Side chain changes in a minibinder against mitochondrial ATP synthase subunit delta

The starting design was a 69-residue minibinder, two helices joined by a loop, modelled against the delta subunit of the mitochondrial ATP synthase F(1) complex. Its loop end rested on the target's strands, while the far ends of its helices lay against an acidic helical stretch.

Target sequence: MFRARRLLLRLAARPPLPPPRARGYADPAAGPVPMAFTFASPTQVFYNGANVKQVDVPTLTGSFGILASHVPTLQVLKPGVVTVYAEDGTATKYFVSSGSVTVHADSTVQVLAEEAVTMDMLDLAAAKSNLEKAVSEMAAASDEAAKAEAQIKVEANEALVKALE

Starting binder sequence: DPELARILRLIDELSRRHRRAVNGMDNYLRKGILDREQHDAEVAVLDSGYEARMAQFQRILARILARLQ

Predicted starting complex, target first:
Amino acid sequence: MFRARRLLLRLAARPPLPPPRARGYADPAAGPVPMAFTFASPTQVFYNGANVKQVDVPTLTGSFGILASHVPTLQVLKPGVVTVYAEDGTATKYFVSSGSVTVHADSTVQVLAEEAVTMDMLDLAAAKSNLEKAVSEMAAASDEAAKAEAQIKVEANEALVKALE
Amino acid sequence: DPELARILRLIDELSRRHRRAVNGMDNYLRKGILDREQHDAEVAVLDSGYEARMAQFQRILARILARLQ
């Protein structure tokens, strides 16, 4: 079912490529089980039904690795790093603020994050500076609304610093 | 009152962010990027986070309004 949900864009635009991965190969029982991976936020799609080797996600119990044939599950993400390992072994890291990971019985996986950015677009020095400013704002807050706003900034920037260190 | 203005801004930003997020998931359902089960699970997560934060902000708003009366 999820394979049928791949956008025509994948088939029409990307693979140079013949394969169908199974050009000359009816890829029967011997190959690894493919994992079709979707990763998106409300504003951007990073992967849409793409075949990947492994995905690591930040959950309450720590970093959680997902491979093909993983049992079905739904878990809530905490702020932290999602790492996507392509079939060639290339790793791409994203910072996510919150979200969910769903593993379906047909070996499809989705990560849906409220916000996500690639890690290479982030600046540790800026995150540390913003954390210091947010902590100062919280200490200086004179009312509950200002304190609540500053606390949100502290939590966000702490997660960024932890992810980038 | 500056505190009232701040909490109303925070509530408005939270509401707009939530609406944008749900609309994004609805759009992905229409485009076939998500199926109904995936969409409903993600919307439930978004709703839960929104409701918890909104309850915090509404409690703060209630205290501000009581102070201003």
């Amino acid at each position: 079912m999820f394979r049928a949900r791949r956008l025509l864009l994948r088939l029409a635009a990307r693979p140079p490529l013949p394969p169908p991965r199974a050009r000359g190969y009816a890829d029967p029982a011997a190959g690894p089980v493919p994992m079709a991976f979707t990763f998106a936020s409300p504003t951007q799609v990073f992967y849409n039904g793409a075949n990947v080797k492994q995905v690591d996600v930040p959950t309450l119990t720590g970093s959680f690795g997902i491979l093909a044939s993983h049992v079905p599950t739904l878990q809530v993400l905490k702020p932290g790093v999602v790492t996507v390992y392509a079939e060639d072994g290339t790793a791409t890291k994203y910072f996510v603020s919150s979200g969910s990971v769903t593993v379906h019985a047909d070996s499809t996986v989705q990560v849906l994050a409220e916000e996500a950015v690639t890690m290479d677009m982030l600046d540790l020095a800026a995150a540390k500076s913003n954390l210091e400013k947010a902590v100062s704002e919280m200490a200086a807050a004179s009312d509950e609304a200002a304190k609540a706003e500053a606390q949100i900034k502290v939590e966000a920037n702490e997660a960024l610093v932890k992810a980038l260190e | 009152d500056p505190e009232l203005a701040r909490i109303l801004r925070l509530i408005d930003e939270l509401s707009r962010r939530h609406r944008r997020a749900v609309n994004g998931m609805d759009n992905y359902l229409r485009k076939g990027i998500l199926d109904r089960e995936q969409h409903d699970a993600e919307v439930a997560v978004l709703d839960s986070g929104y409701e918890a934060r909104m309850a915090q902000f509404q409690r703060i708003l209630a205290r501000i309004l009581a102070r201003l009366q």

At the loop end, binder Tyr28 sat against target residues Ala40 to Val45, and binder Leu34, Gln38 and Glu42 faced the strands around target Gln110 and Leu112. Further along, binder arginines paired with target Glu115, Glu144, Glu149 and Glu155. All structures and binding effects here were computed, not measured. Each variant added one mutation to the best design so far, which I call the current lead.

L34I changed a binder loop leucine that rested against target Leu112. With this mutation, the binder ended up with far better predicted binding, and the variant became the current lead. Ile34 still touched Leu112, but new contacts appeared elsewhere: binder Glu3 and Tyr28 hydrogen bonded to the backbone of target Ala145 and Pro42, respectively, and binder Ala41 met target Leu74. Isoleucine branches at its beta carbon, next to the backbone, so it may have restrained the loop and seated the whole binder better.

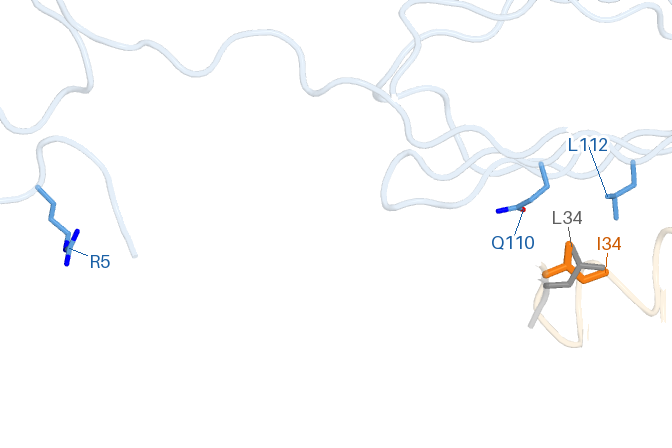
L34I beside target Gln110 and Leu112, with the old side chain in gray, the new one in orange and target residues in blue. In every panel, a dashed line is a polar contact in that particular model; the description keeps to bonds found in a majority of the models.

Q38Y replaced a glutamine in the binder's second helix that touched target Thr102 and hydrogen bonded to His104 and Gln110. The variant's predicted engagement with the target faded sharply, and it was dropped. No reliable bound arrangement emerged, so I can only infer that the rigid aromatic ring was too bulky this close to the strands.

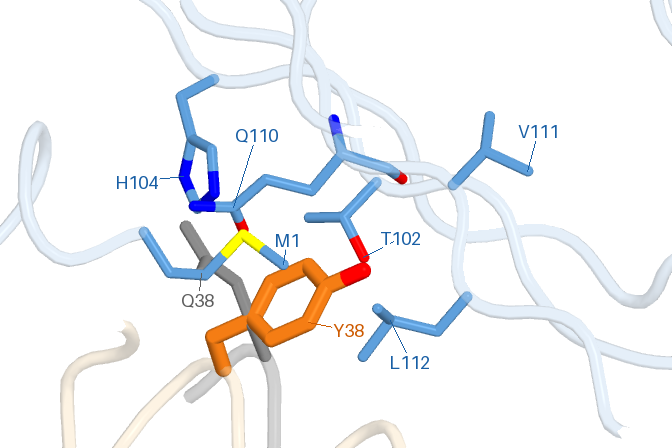
Q38Y with target Thr102, His104, Gln110 and Leu112.

R6V removed an arginine in the binder's first helix that lay across target Ala145 and Ala146 and formed a salt bridge with Glu149. Relative to the current lead, it lowered computed affinity a great deal. Valine reached only Ala145, and distant contacts from binder Glu42 to the target Ser100 backbone and from binder Val45 to target Gly99 disappeared. Arginine probably suited this spot because its long stem covered the alanines while its tip reached the acid.

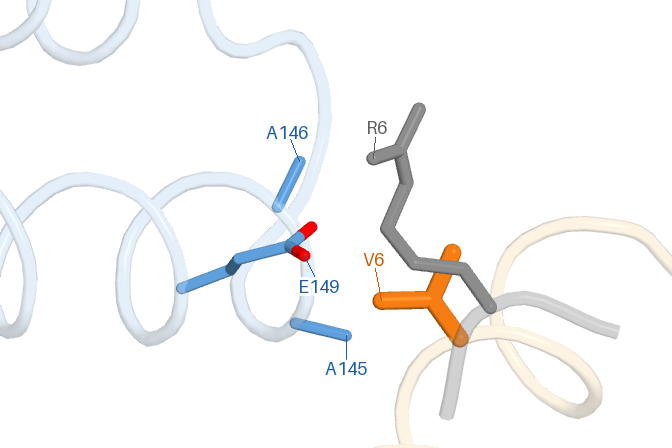
R6V with target Ala145, Ala146 and Glu149.

Y28F took the hydroxyl off a first-helix tyrosine that nestled against target Ala40, Ser41, Pro42 and Val45 and hydrogen bonded to the backbone of Ser41, Pro42 and Gln44. The modelled interaction lost much of its strength. Phenylalanine touched target Ala40, Ser41 and Leu112 without those hydrogen bonds, and binder Ala21 and Met25 came away from target Pro42. The hydroxyl likely anchored the ring, and with it this part of the helix, to the target's exposed backbone.

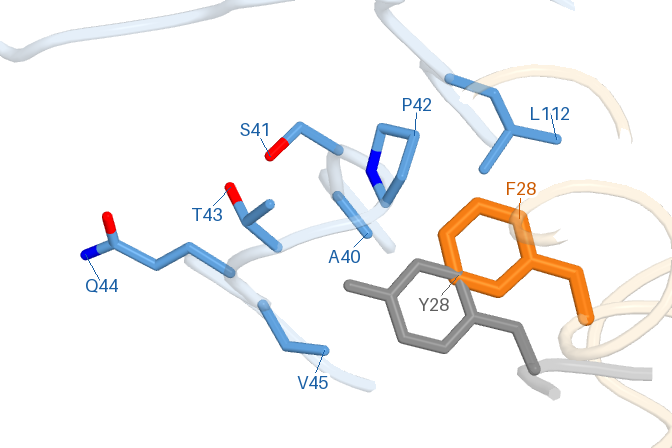
Y28F with target Ala40 through Val45 and Leu112.

Consider R53V, at a second-helix arginine that leaned on target Ile152 and paired with Glu155. It worsened predicted binding severely, and the variant could not be placed on the target with confidence. A short, neutral valine presumably could not span the gap or complement the glutamate, and it is also less comfortable in a helix.

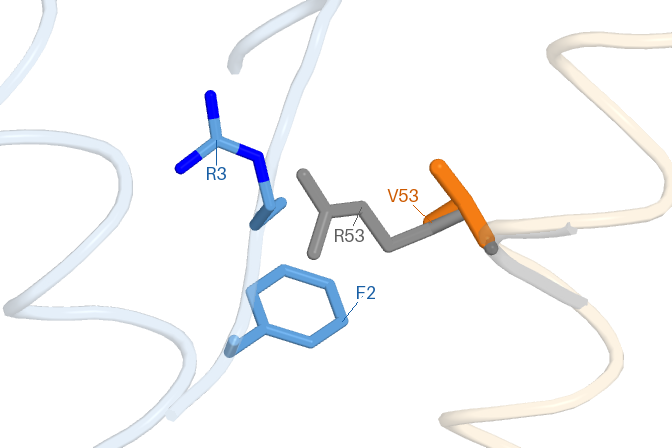
R53V, with the old binder laid onto the new pose and target Phe2 and Arg3 drawn.

R17E reversed the charge of a first-helix arginine that formed salt bridges with target Glu114 and Glu115. The binder ended up binding far worse in the prediction. Its position was too uncertain to read contacts from, but repulsion is the natural inference when an acid is set opposite neighboring acids.

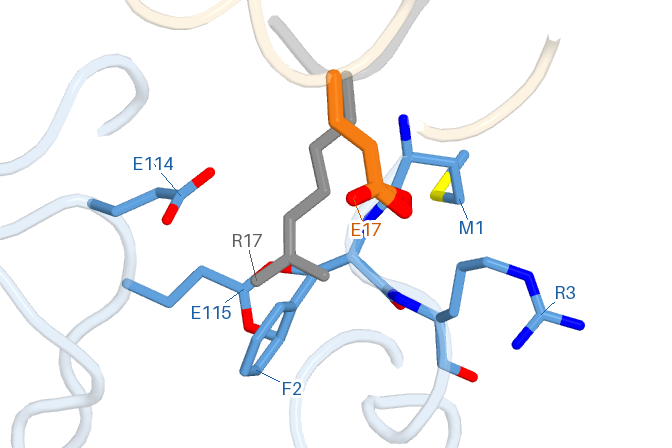
R17E with target Glu114, Glu115 and Met1 through Arg3.

I33L altered a binder loop isoleucine that only grazed target Thr38, Val45 and Asn48. Computed engagement fell steeply, leaving no trustworthy bound structure. Such light contacts do not explain so large a loss, though the loop's shape may have depended on a beta-branched residue here.

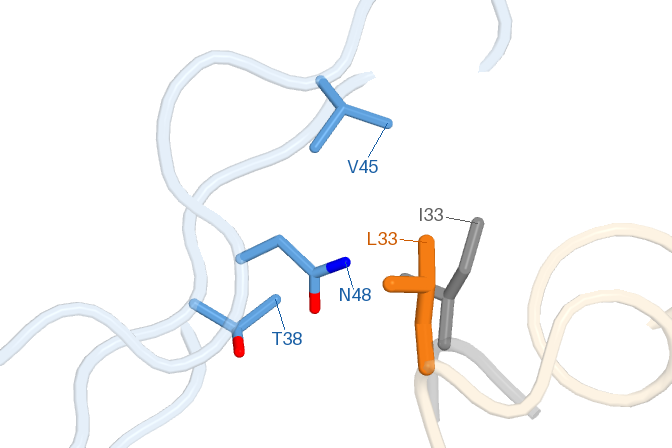
I33L with target Thr38, Val45 and Asn48.

E42A trimmed a second-helix glutamate that touched target Leu112 and hydrogen bonded to the side chain and backbone of Ser100. Predicted affinity stayed near that of the current lead, and the mutation was not carried forward. Alanine kept the Leu112 contact, and binder Val45 now met target Ser100, although binder Ala21 and Gln38 lost touch with target Pro42 and Thr102, respectively. The hydrogen bonds may have been worth little overall, since polar groups must give up water to form them.

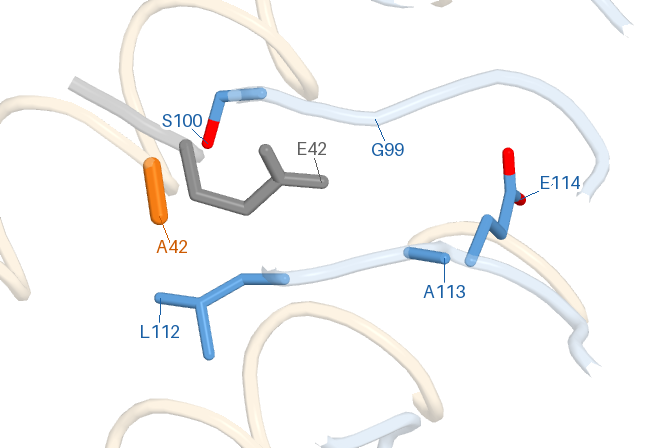
E42A with target Gly99, Ser100 and Leu112 through Glu114.

F57L exchanged a second-helix phenylalanine that pressed against target Ile152. The modelled interaction was far weaker than the current lead's, with no dependable placement of the binder. Leucine is also hydrophobic, so the ring's reach or broad, flat face was probably what mattered.

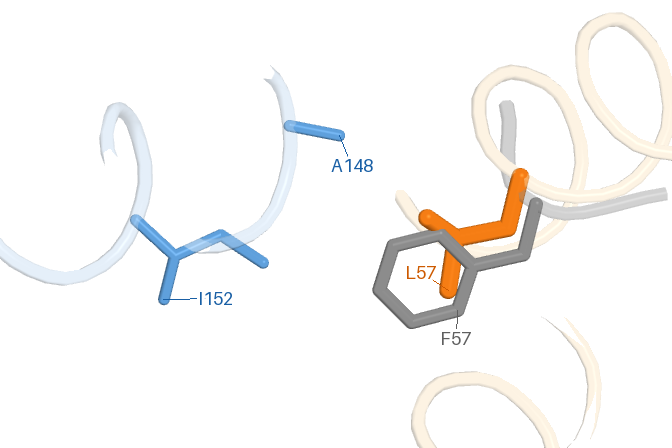
F57L with target Ala148 and Ile152.

Take L46N, which put a polar amide where a second-helix leucine lay against target Glu114. It made expected binding much worse. Asn46 held no consistent contact with the target, and binder Glu3, Ala21 and Gln38 also lost contacts at widely separated sites. Asparagine offers less nonpolar surface and favors helices less than leucine, and either difference could have shifted the binder's seating.

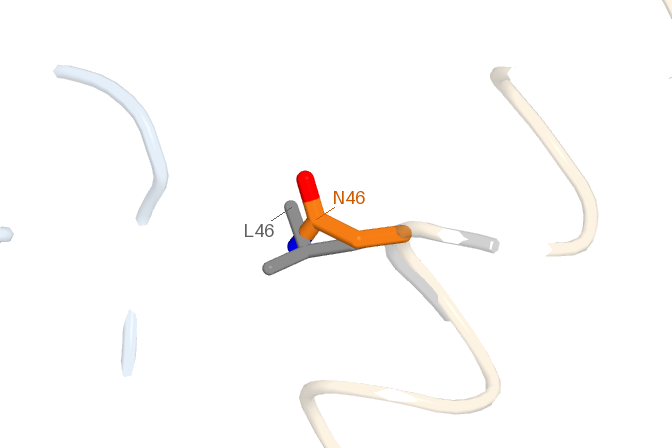
L46N, with the old binder laid onto the new pose and no target residue near enough to draw.

L14A shortened a first-helix leucine that had no persistent contact with the target. The binder came out far worse in predicted binding. Alanine did not reach the target either, and binder Ala21 lost its contact with target Pro42. That hardly accounts for the result; my guess is that Leu14 supported the packing between the binder's own helices.

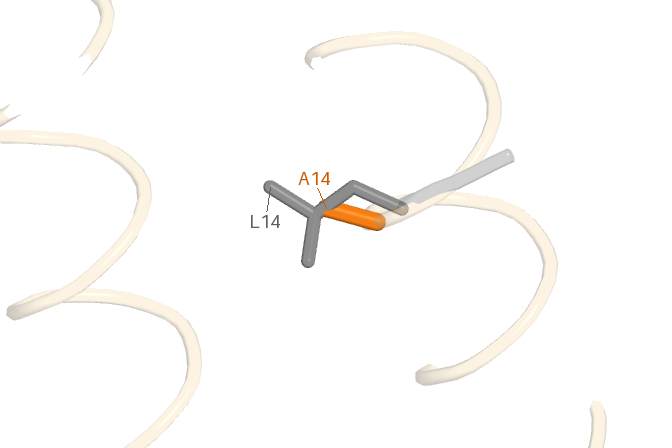
L14A, with no target residue close enough to be shown.

Q38A cut back the binder glutamine that touched target Thr102 and hydrogen bonded to His104 and Gln110. Predicted engagement intensified, and this variant, carrying both L34I and Q38A, became the current lead. Ala38 sat against Gln110, while binder Asp35 gained side chain and backbone hydrogen bonds to that same target residue and binder Glu37 reached target Thr102. Together with the tyrosine result, this suggests that a small residue here left room for its neighbors to approach the strands.

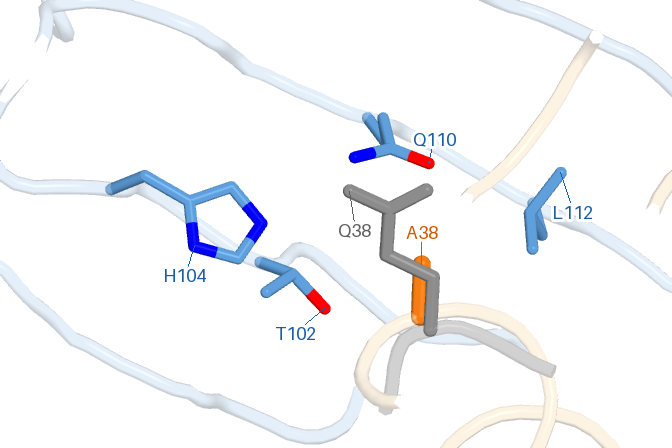
Q38A with target Thr102, His104, Gln110 and Leu112.

I34V removed a carbon from the binder loop isoleucine resting on target Leu112. Against the new lead, computed affinity held about level, so isoleucine stayed. Valine kept the contact, and binder Met25 picked up target Ser41. With valine and isoleucine comparable and leucine far behind, beta branching seemed to matter more than size.

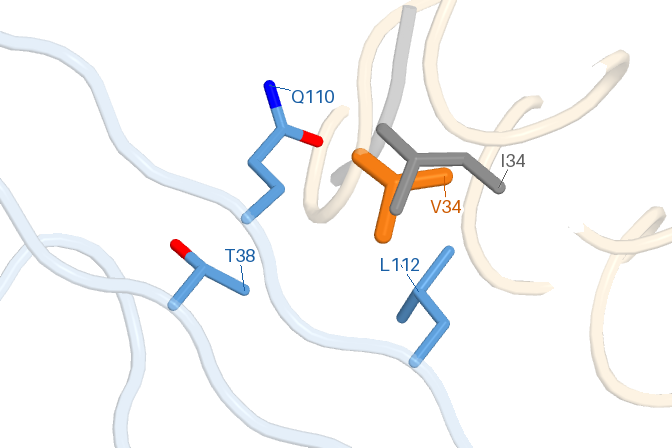
I34V with target Thr38, Gln110 and Leu112.

E3K reversed the charge of a first-helix glutamate that sat against the similarly charged target Asp143, touched Ala145, and hydrogen bonded to the backbone of Glu144 and Ala145. The modelled interaction kept roughly the strength of the current lead, which remained unchanged. Lysine contacted only Asp143. Relief of the charge repulsion may have been offset by the loss of the backbone hydrogen bonds.

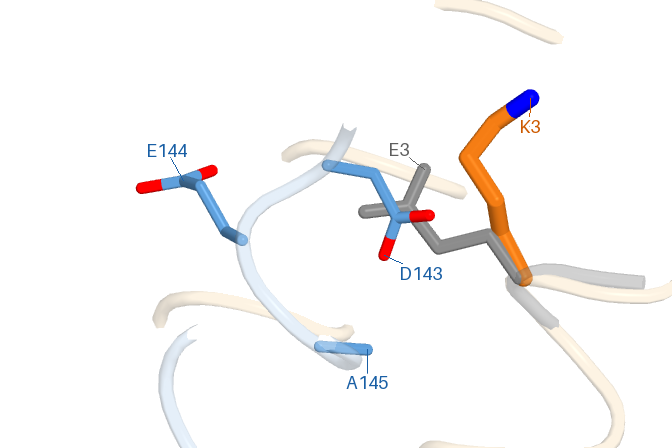
E3K with target Asp143, Glu144 and Ala145.

Consider A41V, which enlarged a second-helix alanine in contact with target Leu74. It left predicted binding essentially alone and was not kept. Valine touched the same leucine and found no new partner, so the site apparently had room for extra bulk without rewarding it.

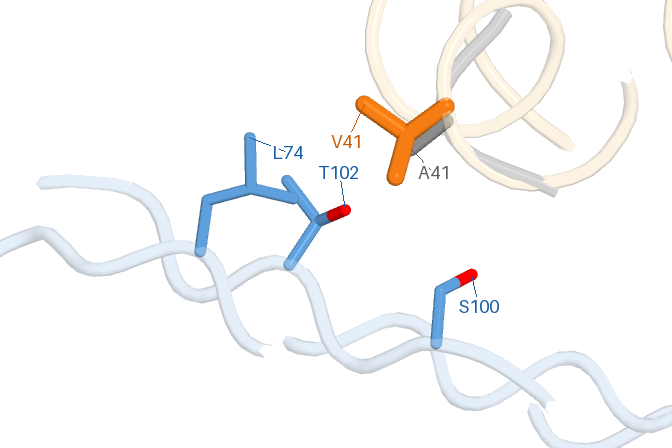
A41V with target Leu74, Ser100 and Thr102.

E37L replaced a second-helix glutamate that lay against target Thr102 and His104 and hydrogen bonded to the histidine. The binder was predicted to bind about as well as before, and glutamate was retained. Leucine covered both target residues without the hydrogen bond, which suggests that nonpolar contact could stand in for it.

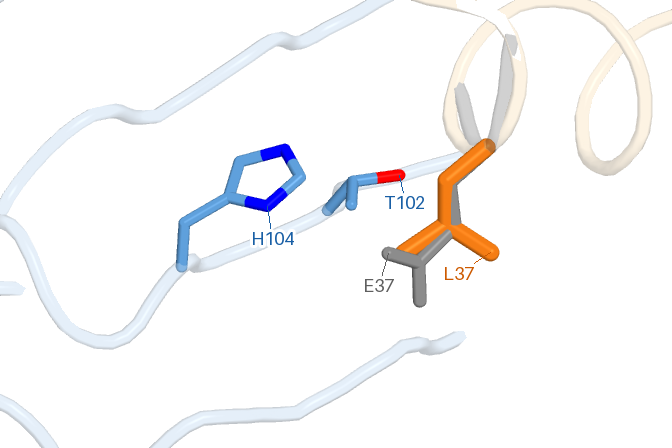
E37L with target Thr102 and His104.

R9F put an aromatic ring in place of a first-helix arginine that formed a salt bridge with target Glu149. Expected engagement remained steady, and the lead did not change. Phenylalanine made no lasting contact with the target. The lost bridge may have been dispensable because binder Arg6 also paired with Glu149.

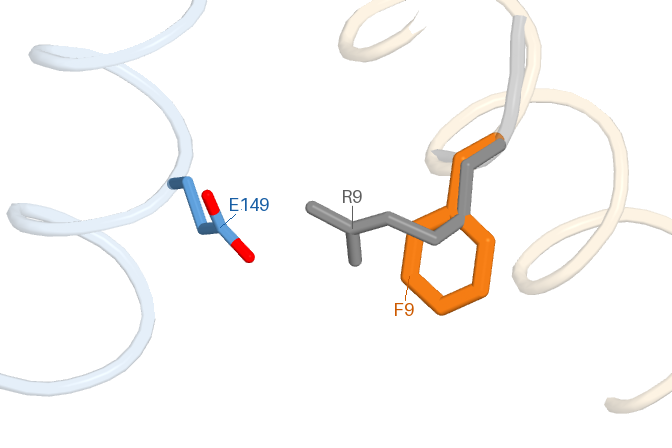
R9F with target Glu149.

The best design overall was the start plus L34I and Q38A. Its predicted binding was far better than the starting design's, and its interface was modelled with confidence.

Final binder sequence: DPELARILRLIDELSRRHRRAVNGMDNYLRKGIIDREAHDAEVAVLDSGYEARMAQFQRILARILARLQ

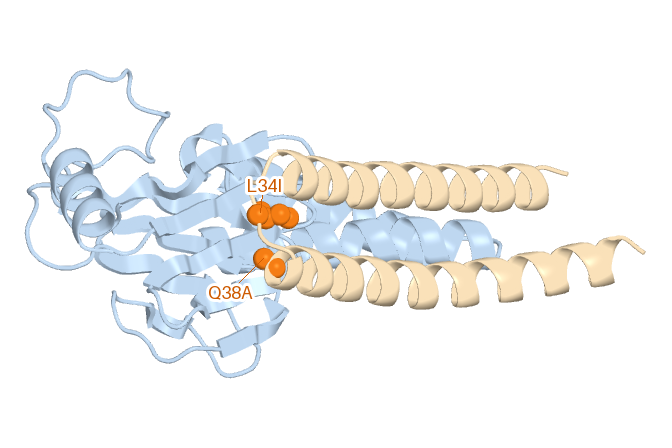
The whole final complex, with the target in pale blue, the binder in pale orange and the side chains changed by L34I and Q38A as orange spheres.

Along this target's acidic surface, the predictions favored long, positively charged side chains that also made packing contact: binder Arg6 at target Glu149, Arg17 at Glu114 and Glu115, and Arg53 at Glu155. They also favored binder Tyr28, with its hydroxyl on the target backbone around Pro42, and the aromatic ring of binder Phe57 on target Ile152. Near the strands, the preferred binder residues were isoleucine at 33, beta-branched isoleucine or valine at 34, and a small alanine at 38. Binder Leu14 and Leu46 were worth keeping too, possibly as structural support.

Binder positions 3, 9, 37, 41 and 42 each tolerated the one substitution tried, so a modelled hydrogen bond or salt bridge did not by itself mark a residue as essential. What the predictions argued against was valine at binder position 6 or 53, an acid at 17, an aromatic ring at 38, losing the hydroxyl at 28, shrinking Leu14 or making Leu46 polar, and treating leucine as an interchangeable hydrophobe at 33, 34 or 57.